The starting design was a 71-residue minibinder set against a GNAT family N-acetyltransferase from Vibrionaceae.

Target: MSSFVIRCAEKQDIHSIYQLEAEAFADHGYQHFFFRQAYDCWSQNLFVAKKETDNLGFILSVPALNTASRDGWILSLAVSKLARGQGVAKSLLNHVIEKSKDHYDRLLLTVDPENQAALTLYQSVGFQVIAEELDYFGEGEARLQMAYLL

Starting binder: DEEEEERLLRELERLKRRFERRRNGGYRQRMEVRRDGPLYFATLRRGRRPEDEEVIVADSLADLVEALRKV

Modelled complex:
């Protein structure tokens, strides 16, 4: 029985966004400086979910250029462990989908094939697997590419 | 029950009208409310820029109304 707010990130949110990234991805996540630059470059596509002072999660999407279709890429989505089960990740995804309808033909992301929880989440929102690449981020780094058609 | 839901819907409409009477730098504020599955959403626009938008997400109509009372 609660509520939370989704809004564009503000400069003071950058530290908490990085903390969520680090909690979710450890040494394999984006660095702190990336989120400052993401804020400077794509602030209108970087969203946070807030409950009072707590940052429950964030999502970053970015445009791809020079493609046959207008593609948007979800580069990161992370939710606090303490906020799991409250619909935060799904709400952030749906928020990006809504904001993307006038700008993109597709939203794209990659997911580790072994990450069943993330795969289930993306499929529940309407993403479909469109490719698998066995060495996406280098040898042995398999990824499923998923798309949501707008 | 139906009576409580009707009361909450009337309060929601009152809060929406209150929000939409406000101006922010000449911009007339707007609110859109929707439901998607078990969740309720209120989109609050205080300006034309994306950063002037907030979305309240709530688990029930009662929680949405309570959150909007604080707006």
């Amino acid at each position: 029985m609660s509520s939370f707010v989704i809004r564009c990130a503000e400069k003071q949110d950058i530290h908490s966004i990085y903390q969520l990234e680090a909690e979710a991805f450890a040494d394999h996540g984006y660095q702190h400086f990336f989120f400052r630059q993401a804020y400077d470059c794509w602030s209108q596509n970087l969203f946070v979910a807030k409950k009072e002072t707590d940052n429950l999660g964030f999502i970053l999407s970015v445009p791809a250029l020079n493609t046959a279709s207008r593609d948007g890429w979800i580069l990161s989505l992370a939710v606090s462990k303490l906020a799991r089960g409250q619909g935060v990740a799904k709400s952030l995804l749906n928020h990006v989908i809504e904001k993307s309808k006038d700008h993109y033909d597709r939203l794209l992301l990659t997911v580790d094939p072994e990450n069943q929880a993330a795969l289930t989440l993306y499929q529940s929102v309407g993403f479909q697997v469109i490719a698998e690449e066995l060495d996406y981020f280098g040898e042995g780094e398999a990824r499923l590419q998923m798309a949501y058609l707008l | 029950d139906e009576e409580e839901e009707e009361r909450l819907l009337r309060e929601l409409e009152r809060l929406k009208r209150r929000f939409e009477r406000r101006r922010n730098g000449g911009y007339r504020q707007r609110m859109e409310v929707r439901r998607d599955g078990p969740l309720y959403f209120a989109t609050l626009r205080r300006g034309r820029r994306p950063e002037d938008e907030e979305v309240i997400v709530a688990d029930s109509l009662a929680d949405l109304v309570e959150a909007l009372r604080k707006v």

The binder's third strand lay along the target's N-terminal strand, with backbone hydrogen bonds from binder V55, V57 and D59 to target I6, F4 and S2, respectively. Binder E53 formed a salt bridge with target K99, while the loop holding P50 and E51 met target Q44. Nothing here was tested at the bench: the structures and all effects on binding are computed predictions. Each round was compared with the parent, the best design up to that point.

## Round 1: R45S

R45S left predicted affinity about level. R45, on the binder's second strand, sat near the target's like-charged K99, whereas serine made no lasting contact. Removing that possible repulsion brought no evident benefit, and R45 stayed.

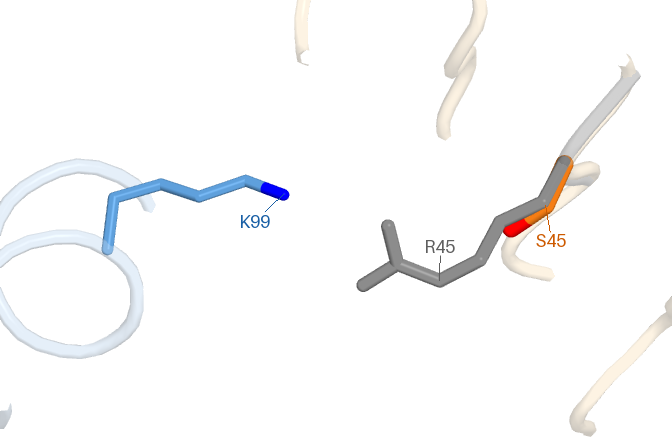
R45S near target K99, with the old side chain in gray, the new one in orange and target residues in blue. The close-ups each come from a single predicted structure, whose polar contacts are dashed; only those that persist from model to model count as bonds in the text.

## Round 2: E53D

E53D ranked worse. The shorter aspartate still formed the salt bridge to target K99, but binder P50 lost its contact with Q44, while E51 settled against Q44 and V55 against H95. Reaching the lysine with one less methylene may have required a less favorable fit nearby.

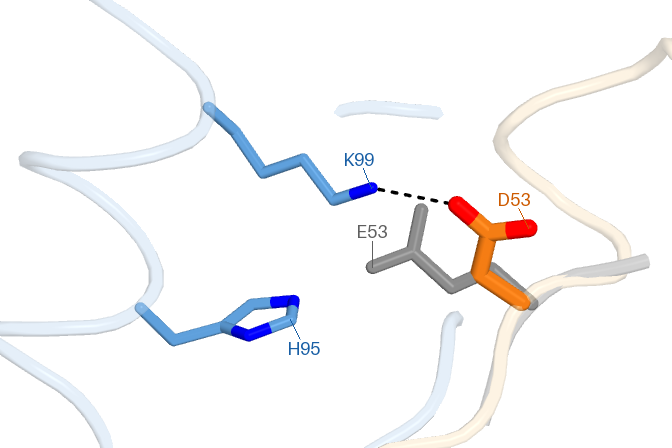
E53D with target H95 and K99.

## Round 3: D36V

D36V was predicted to boost binding and became the parent. This first-strand position only grazed target N94, before and after. The new contacts were elsewhere: binder R34 against E98, and F41 against S91. Valine favors strands more than aspartate does and carries no charge, so it may have helped the sheet sit against the target's helix.

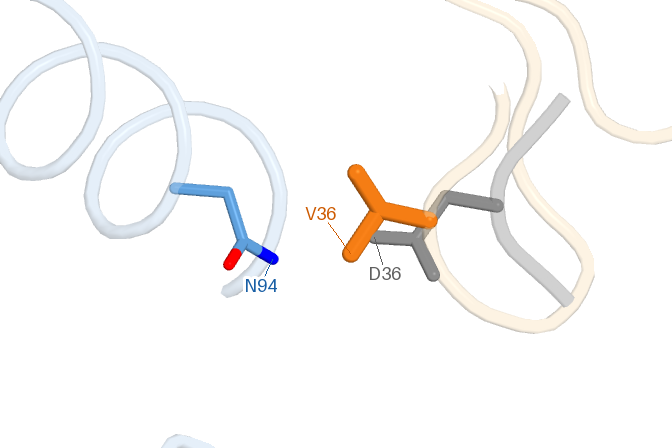
D36V with target N94.

## Round 4: R34Y/V36L/L39R

With R34Y/V36L/L39R, predicted affinity fell sharply. Tyrosine lost the contact R34 had with target E98, and leucine at 36 still only brushed N94. Where L39 had rested on S91, arginine hydrogen-bonded to that serine and to the backbone of Q86 and G87, but binder F41 lost its own hold on S91. The added hydrogen bonds apparently did not cover the losses, though no single change can be blamed.

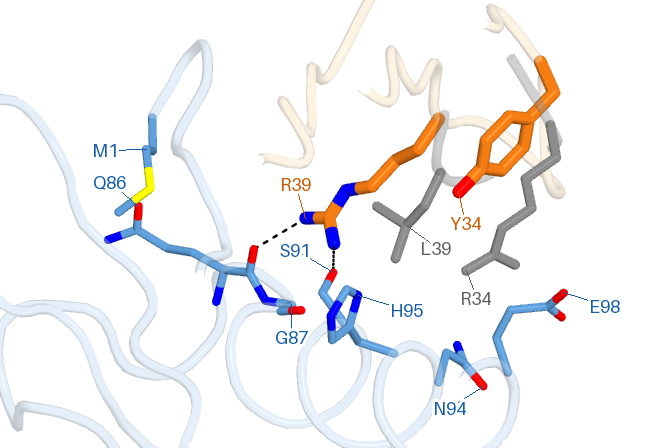
L39R and R34Y with target residues including Q86, G87, S91 and E98.

## Round 5: P50A

P50A made no appreciable difference in silico and was not kept. Alanine leaned on target Q44 as proline had, suggesting that this loop contact did not depend on the ring.

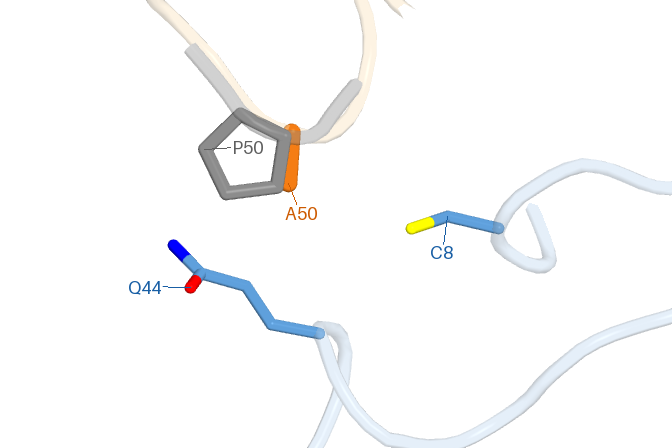
P50A with target C8 and Q44.

## Round 6: F41S/V55Y

F41S/V55Y gave a large predicted loss. Serine on the second strand gave up the phenylalanine's contact with target S91. Tyrosine at 55 kept the backbone bond to I6 and added side-chain contacts with I6 and H95, but binder V57 lost its packing against I6, and R34 left E98. Removing one ring and inserting another elsewhere may have upset how the sheet sat.

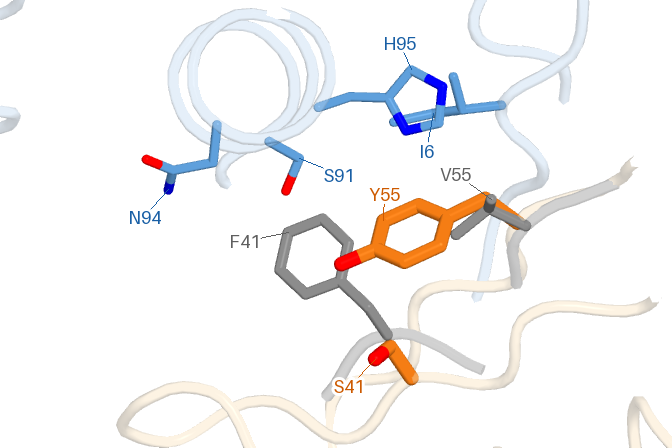
V55Y and F41S with target I6, S91, N94 and H95.

## Round 7: E51K/D63K

E51K/D63K ranked about even with the parent, which stayed. Loop position 51 only skimmed target C8 with either charge. In the binder's second helix, lysine traded D63's contact with S2 for packing against M1 and a hydrogen bond to its backbone. The interface seemed to tolerate this double charge reversal.

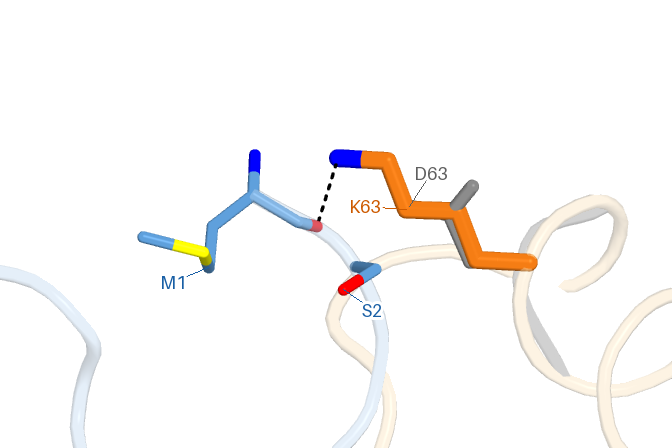
D63K with target M1 and S2.

## Round 8: R35Q/E51K/I56V

R35Q/E51K/I56V outperformed the parent in silico, and all three changes were carried forward. Position 35 had no stable target contact either way, and K51 lost the faint touch on C8. On the pairing strand, V56 lightly touched target F4 and V5, as isoleucine had, but no longer S3. Binder R45 was also no longer close to K99. These small shifts do not explain the gain or single out a change.

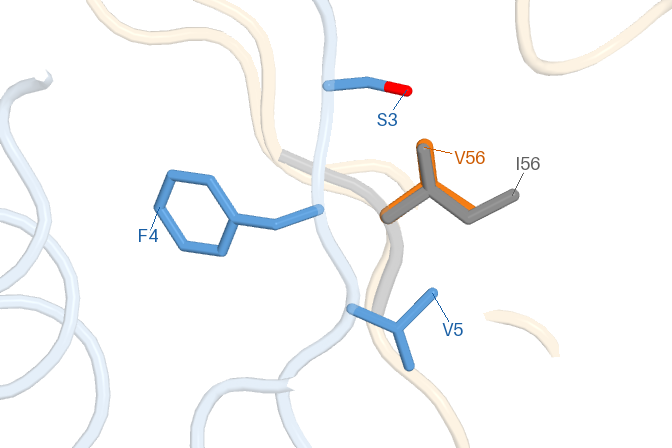
I56V with target S3, F4 and V5.

## Round 9: V56M/D59S

Predicted affinity fell with V56M/D59S. Methionine made fuller contact with target V5, serine restored the backbone bond to S2 seen in the starting design, and binder V55 reached H95. The only contact lost was between binder L39 and target K90. One possibility is that methionine, less strand-favoring than valine, suited the pairing strand less well, but the contacts leave the cause open.

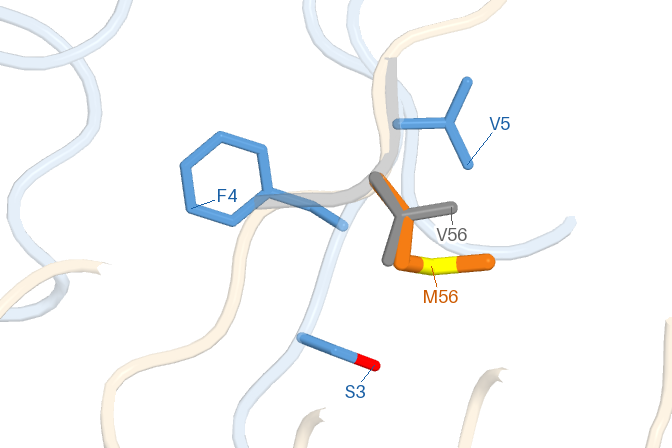
V56M with target S3, F4 and V5.

## Round 10: L39E/F41I/V57I

L39E/F41I/V57I underperformed in silico. Glutamate replaced the leucine's packing against target K90 and S91 with a hydrogen bond to S91, isoleucine at 41 made no lasting contact, and binder R34 lost E98. I57 kept the valine's contacts with F4 and I6. That suggests the trouble lay in reduced coverage of the target's helix, although the extra bulk at 57 cannot be cleared.

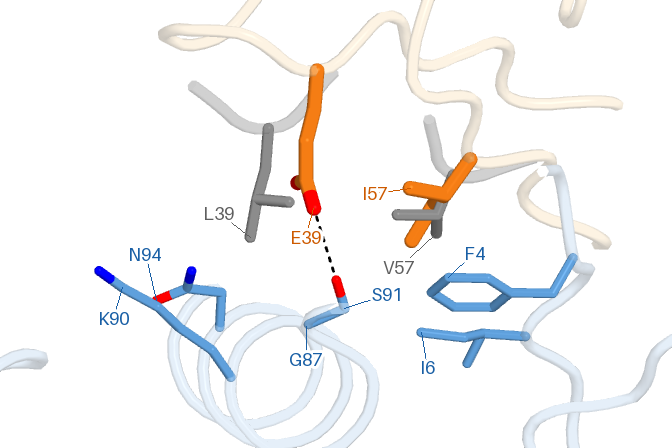
V57I and L39E with target residues including F4, I6, K90 and S91.

## Round 11: P50A

Tried on the current parent, P50A again left the ranking essentially unchanged. Either residue rested against target Q44, and no other contact moved. Proline was retained.

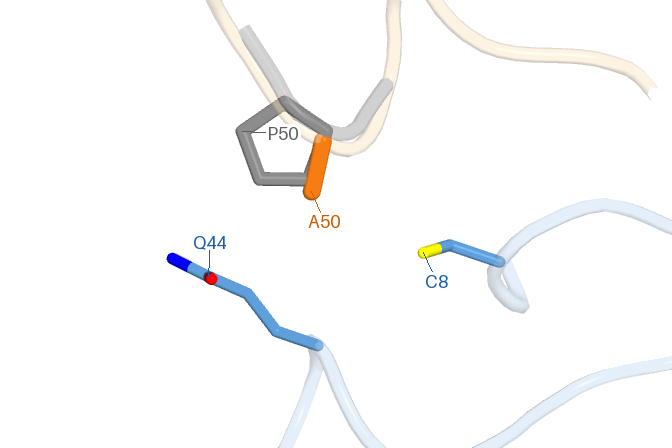
P50A beside target C8 and Q44.

## Round 12: R18E

R18E was neutral for predicted binding and was dropped. The position lay in the binder's first helix, without a persistent target contact in either form. Binder L39 lost its contact with K90 at no apparent cost, so that contact was probably dispensable.

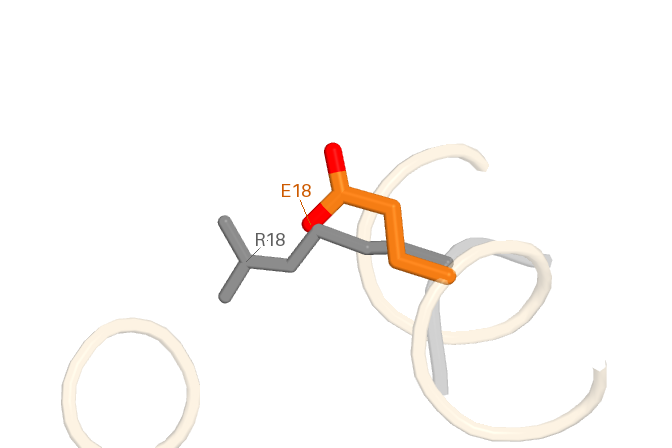
R18E, with no target residue near enough to be drawn.

## Round 13: V57Y/D63E/A67H

V57Y/D63E/A67H ranked far worse. V57 had bonded to the backbone of target F4 and nestled against F4 and I6, while in the second helix D63 had met S2 and A67 had grazed S3. The variant could not be placed reliably on the target, so its contacts are unknown. Tyrosine may have been too large for the valine's site, but the helix changes could also have contributed.

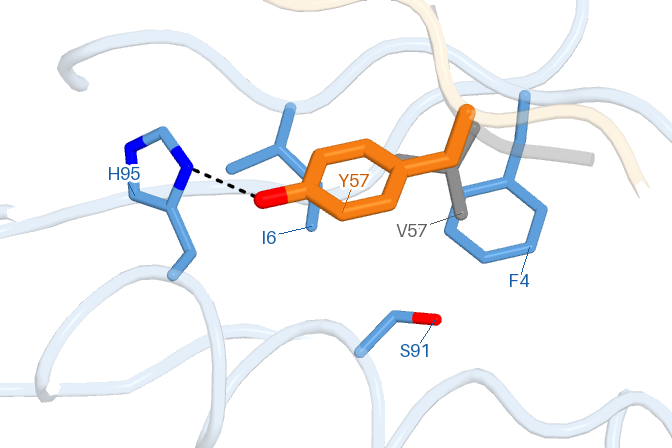
V57Y with target F4, I6, S91 and H95.

## Round 14: E53D/V55I/A67E

E53D/V55I/A67E was predicted to diminish binding greatly. This time aspartate lost the salt bridge to target K99, and binder P50 again left Q44. Isoleucine at 55 added packing against I6 and H95, and E67 hydrogen-bonded to S3. Since E53D had ranked worse alone, it probably accounted for part of the loss; the other changes were not isolated.

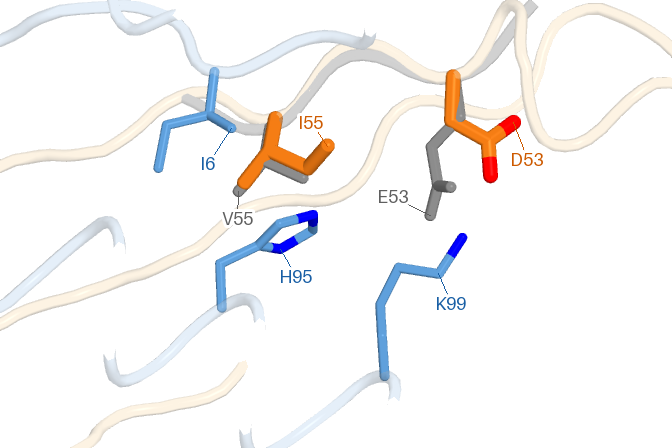
V55I and E53D with target I6, H95 and K99.

## Round 15: A58L

A58L alone produced a large predicted loss. Alanine, at the end of the pairing strand, had only brushed target S2 and S3. Leucine pressed against S3, and binder L39 lost K90, a loss tolerated in round 12. A bulky nonpolar group probably fitted poorly beside these small polar residues, or disturbed the binder's own packing.

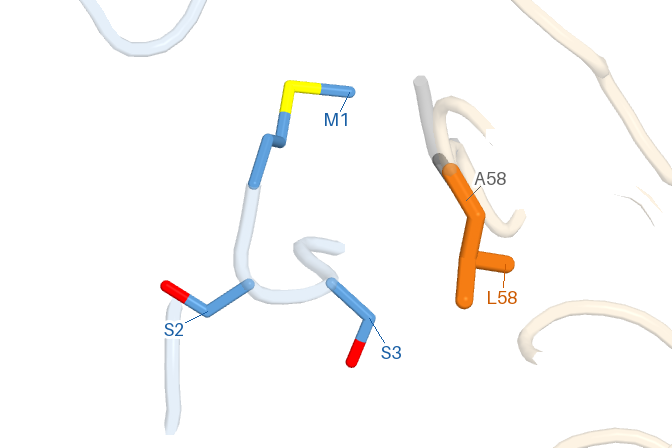
A58L with target M1, S2 and S3.

## Round 16: T43S/P50A

Predicted affinity rose with T43S/P50A, and the pair entered the parent. Neither threonine nor serine at 43, on the second strand, held a target contact, and A50 kept the contact with Q44. P50A alone had been neutral on this same parent, pointing to T43S or the combination. The contacts offer no explanation: the only addition was binder R45 returning to the vicinity of K99.

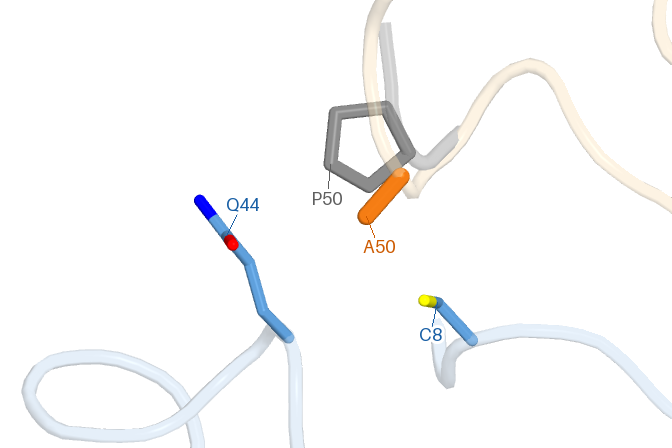
P50A shown with target C8 and Q44.

## Round 17: R17E

R17E neither raised nor lowered predicted affinity noticeably, so the parent stood. Like its neighbor at 18, this first-helix position made no regular contact with the target, which probably explains why reversing its charge mattered so little.

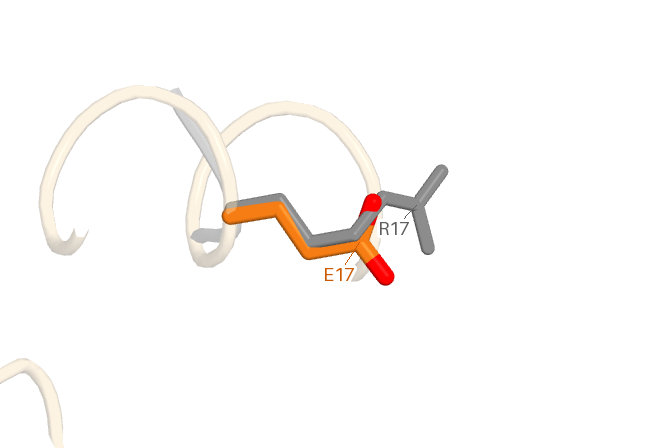
R17E, with no target residue close enough to show.

## Round 18: V56H/V57N/D59M

V56H/V57N/D59M underperformed badly in silico. Histidine lay against target V5, and methionine reached Q86 where aspartate had only skimmed M1. Asparagine kept the contacts with F4 and I6 and added a hydrogen bond to S91, but binder L39 and F41 both lost that serine. A polar amide beside nonpolar F4 and I6 may have been costly, as may the removal of two strand-favoring valines.

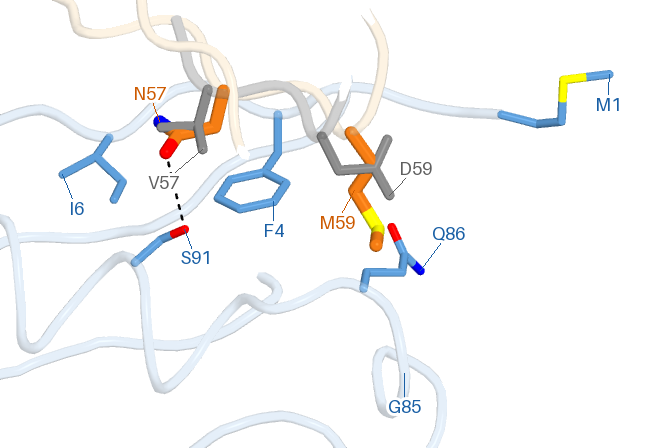
V57N and D59M with target residues including F4, I6, Q86 and S91.

## Round 19: V57F/D63Q/A67H

V57F/D63Q/A67H sent predicted affinity steeply down. As in round 13, no trustworthy binding arrangement emerged, so the fate of the contacts from V57 to target F4 and I6, and from D63 to S2, could not be read. Both variants put an aromatic ring at 57, which suggests crowding, but both also carried A67H and replaced D63.

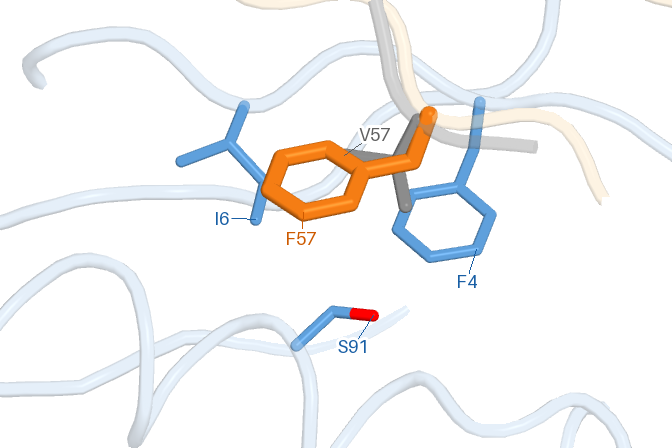
V57F with target F4, I6 and S91.

## The resulting design

The best design was that of round 16, carrying R35Q/D36V/T43S/P50A/E51K/I56V. It ranked far better than the start, and its interface was predicted with confidence.

Final binder: DEEEEERLLRELERLKRRFERRRNGGYRQRMEVRQVGPLYFASLRRGRRAKDEEVVVADSLADLVEALRKV

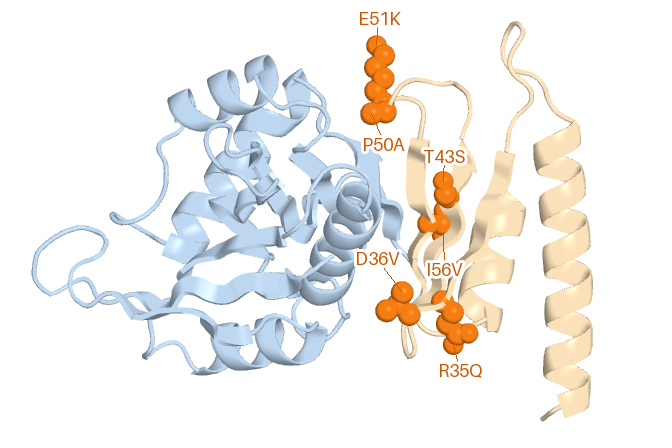
The whole final complex, with the target in pale blue, the binder in pale orange and the side chains that differ from the start as orange spheres.

## What this target wants

The predictions favor a binder strand paired with the target's N-terminal strand and carrying compact side chains. Binder V55 and V57 supplied backbone bonds to target I6 and F4, with V55 also against H95, V57 against F4 and I6, and E54 against V5. Valine was the preferred residue at 55 through 57, although every replacement of those valines came with other changes. The evidence for a small residue at 58 was more direct, since leucine alone gave a large predicted loss.

Along the target's helix, the predictions favor nonpolar L39 and F41 over S91, a long basic residue at 34 beside E98, and glutamate rather than aspartate at 53 for K99. Valine outranked aspartate at 36 despite hardly contacting the target. At the edges, proline or alanine at 50 served for Q44, and D63 met S2, with lysine tolerated there alongside E51K. Charge at 17, 18 and 45 mattered little.

The changes to avoid, on these predictions, are added bulk along the pairing strand, polar replacements for the residues covering S91, and shortening E53. Extra contacts were a poor guide: several variants gained hydrogen bonds and ranked worse, while the predicted gains came from changes at positions that, apart from 50, touched the target lightly or not at all.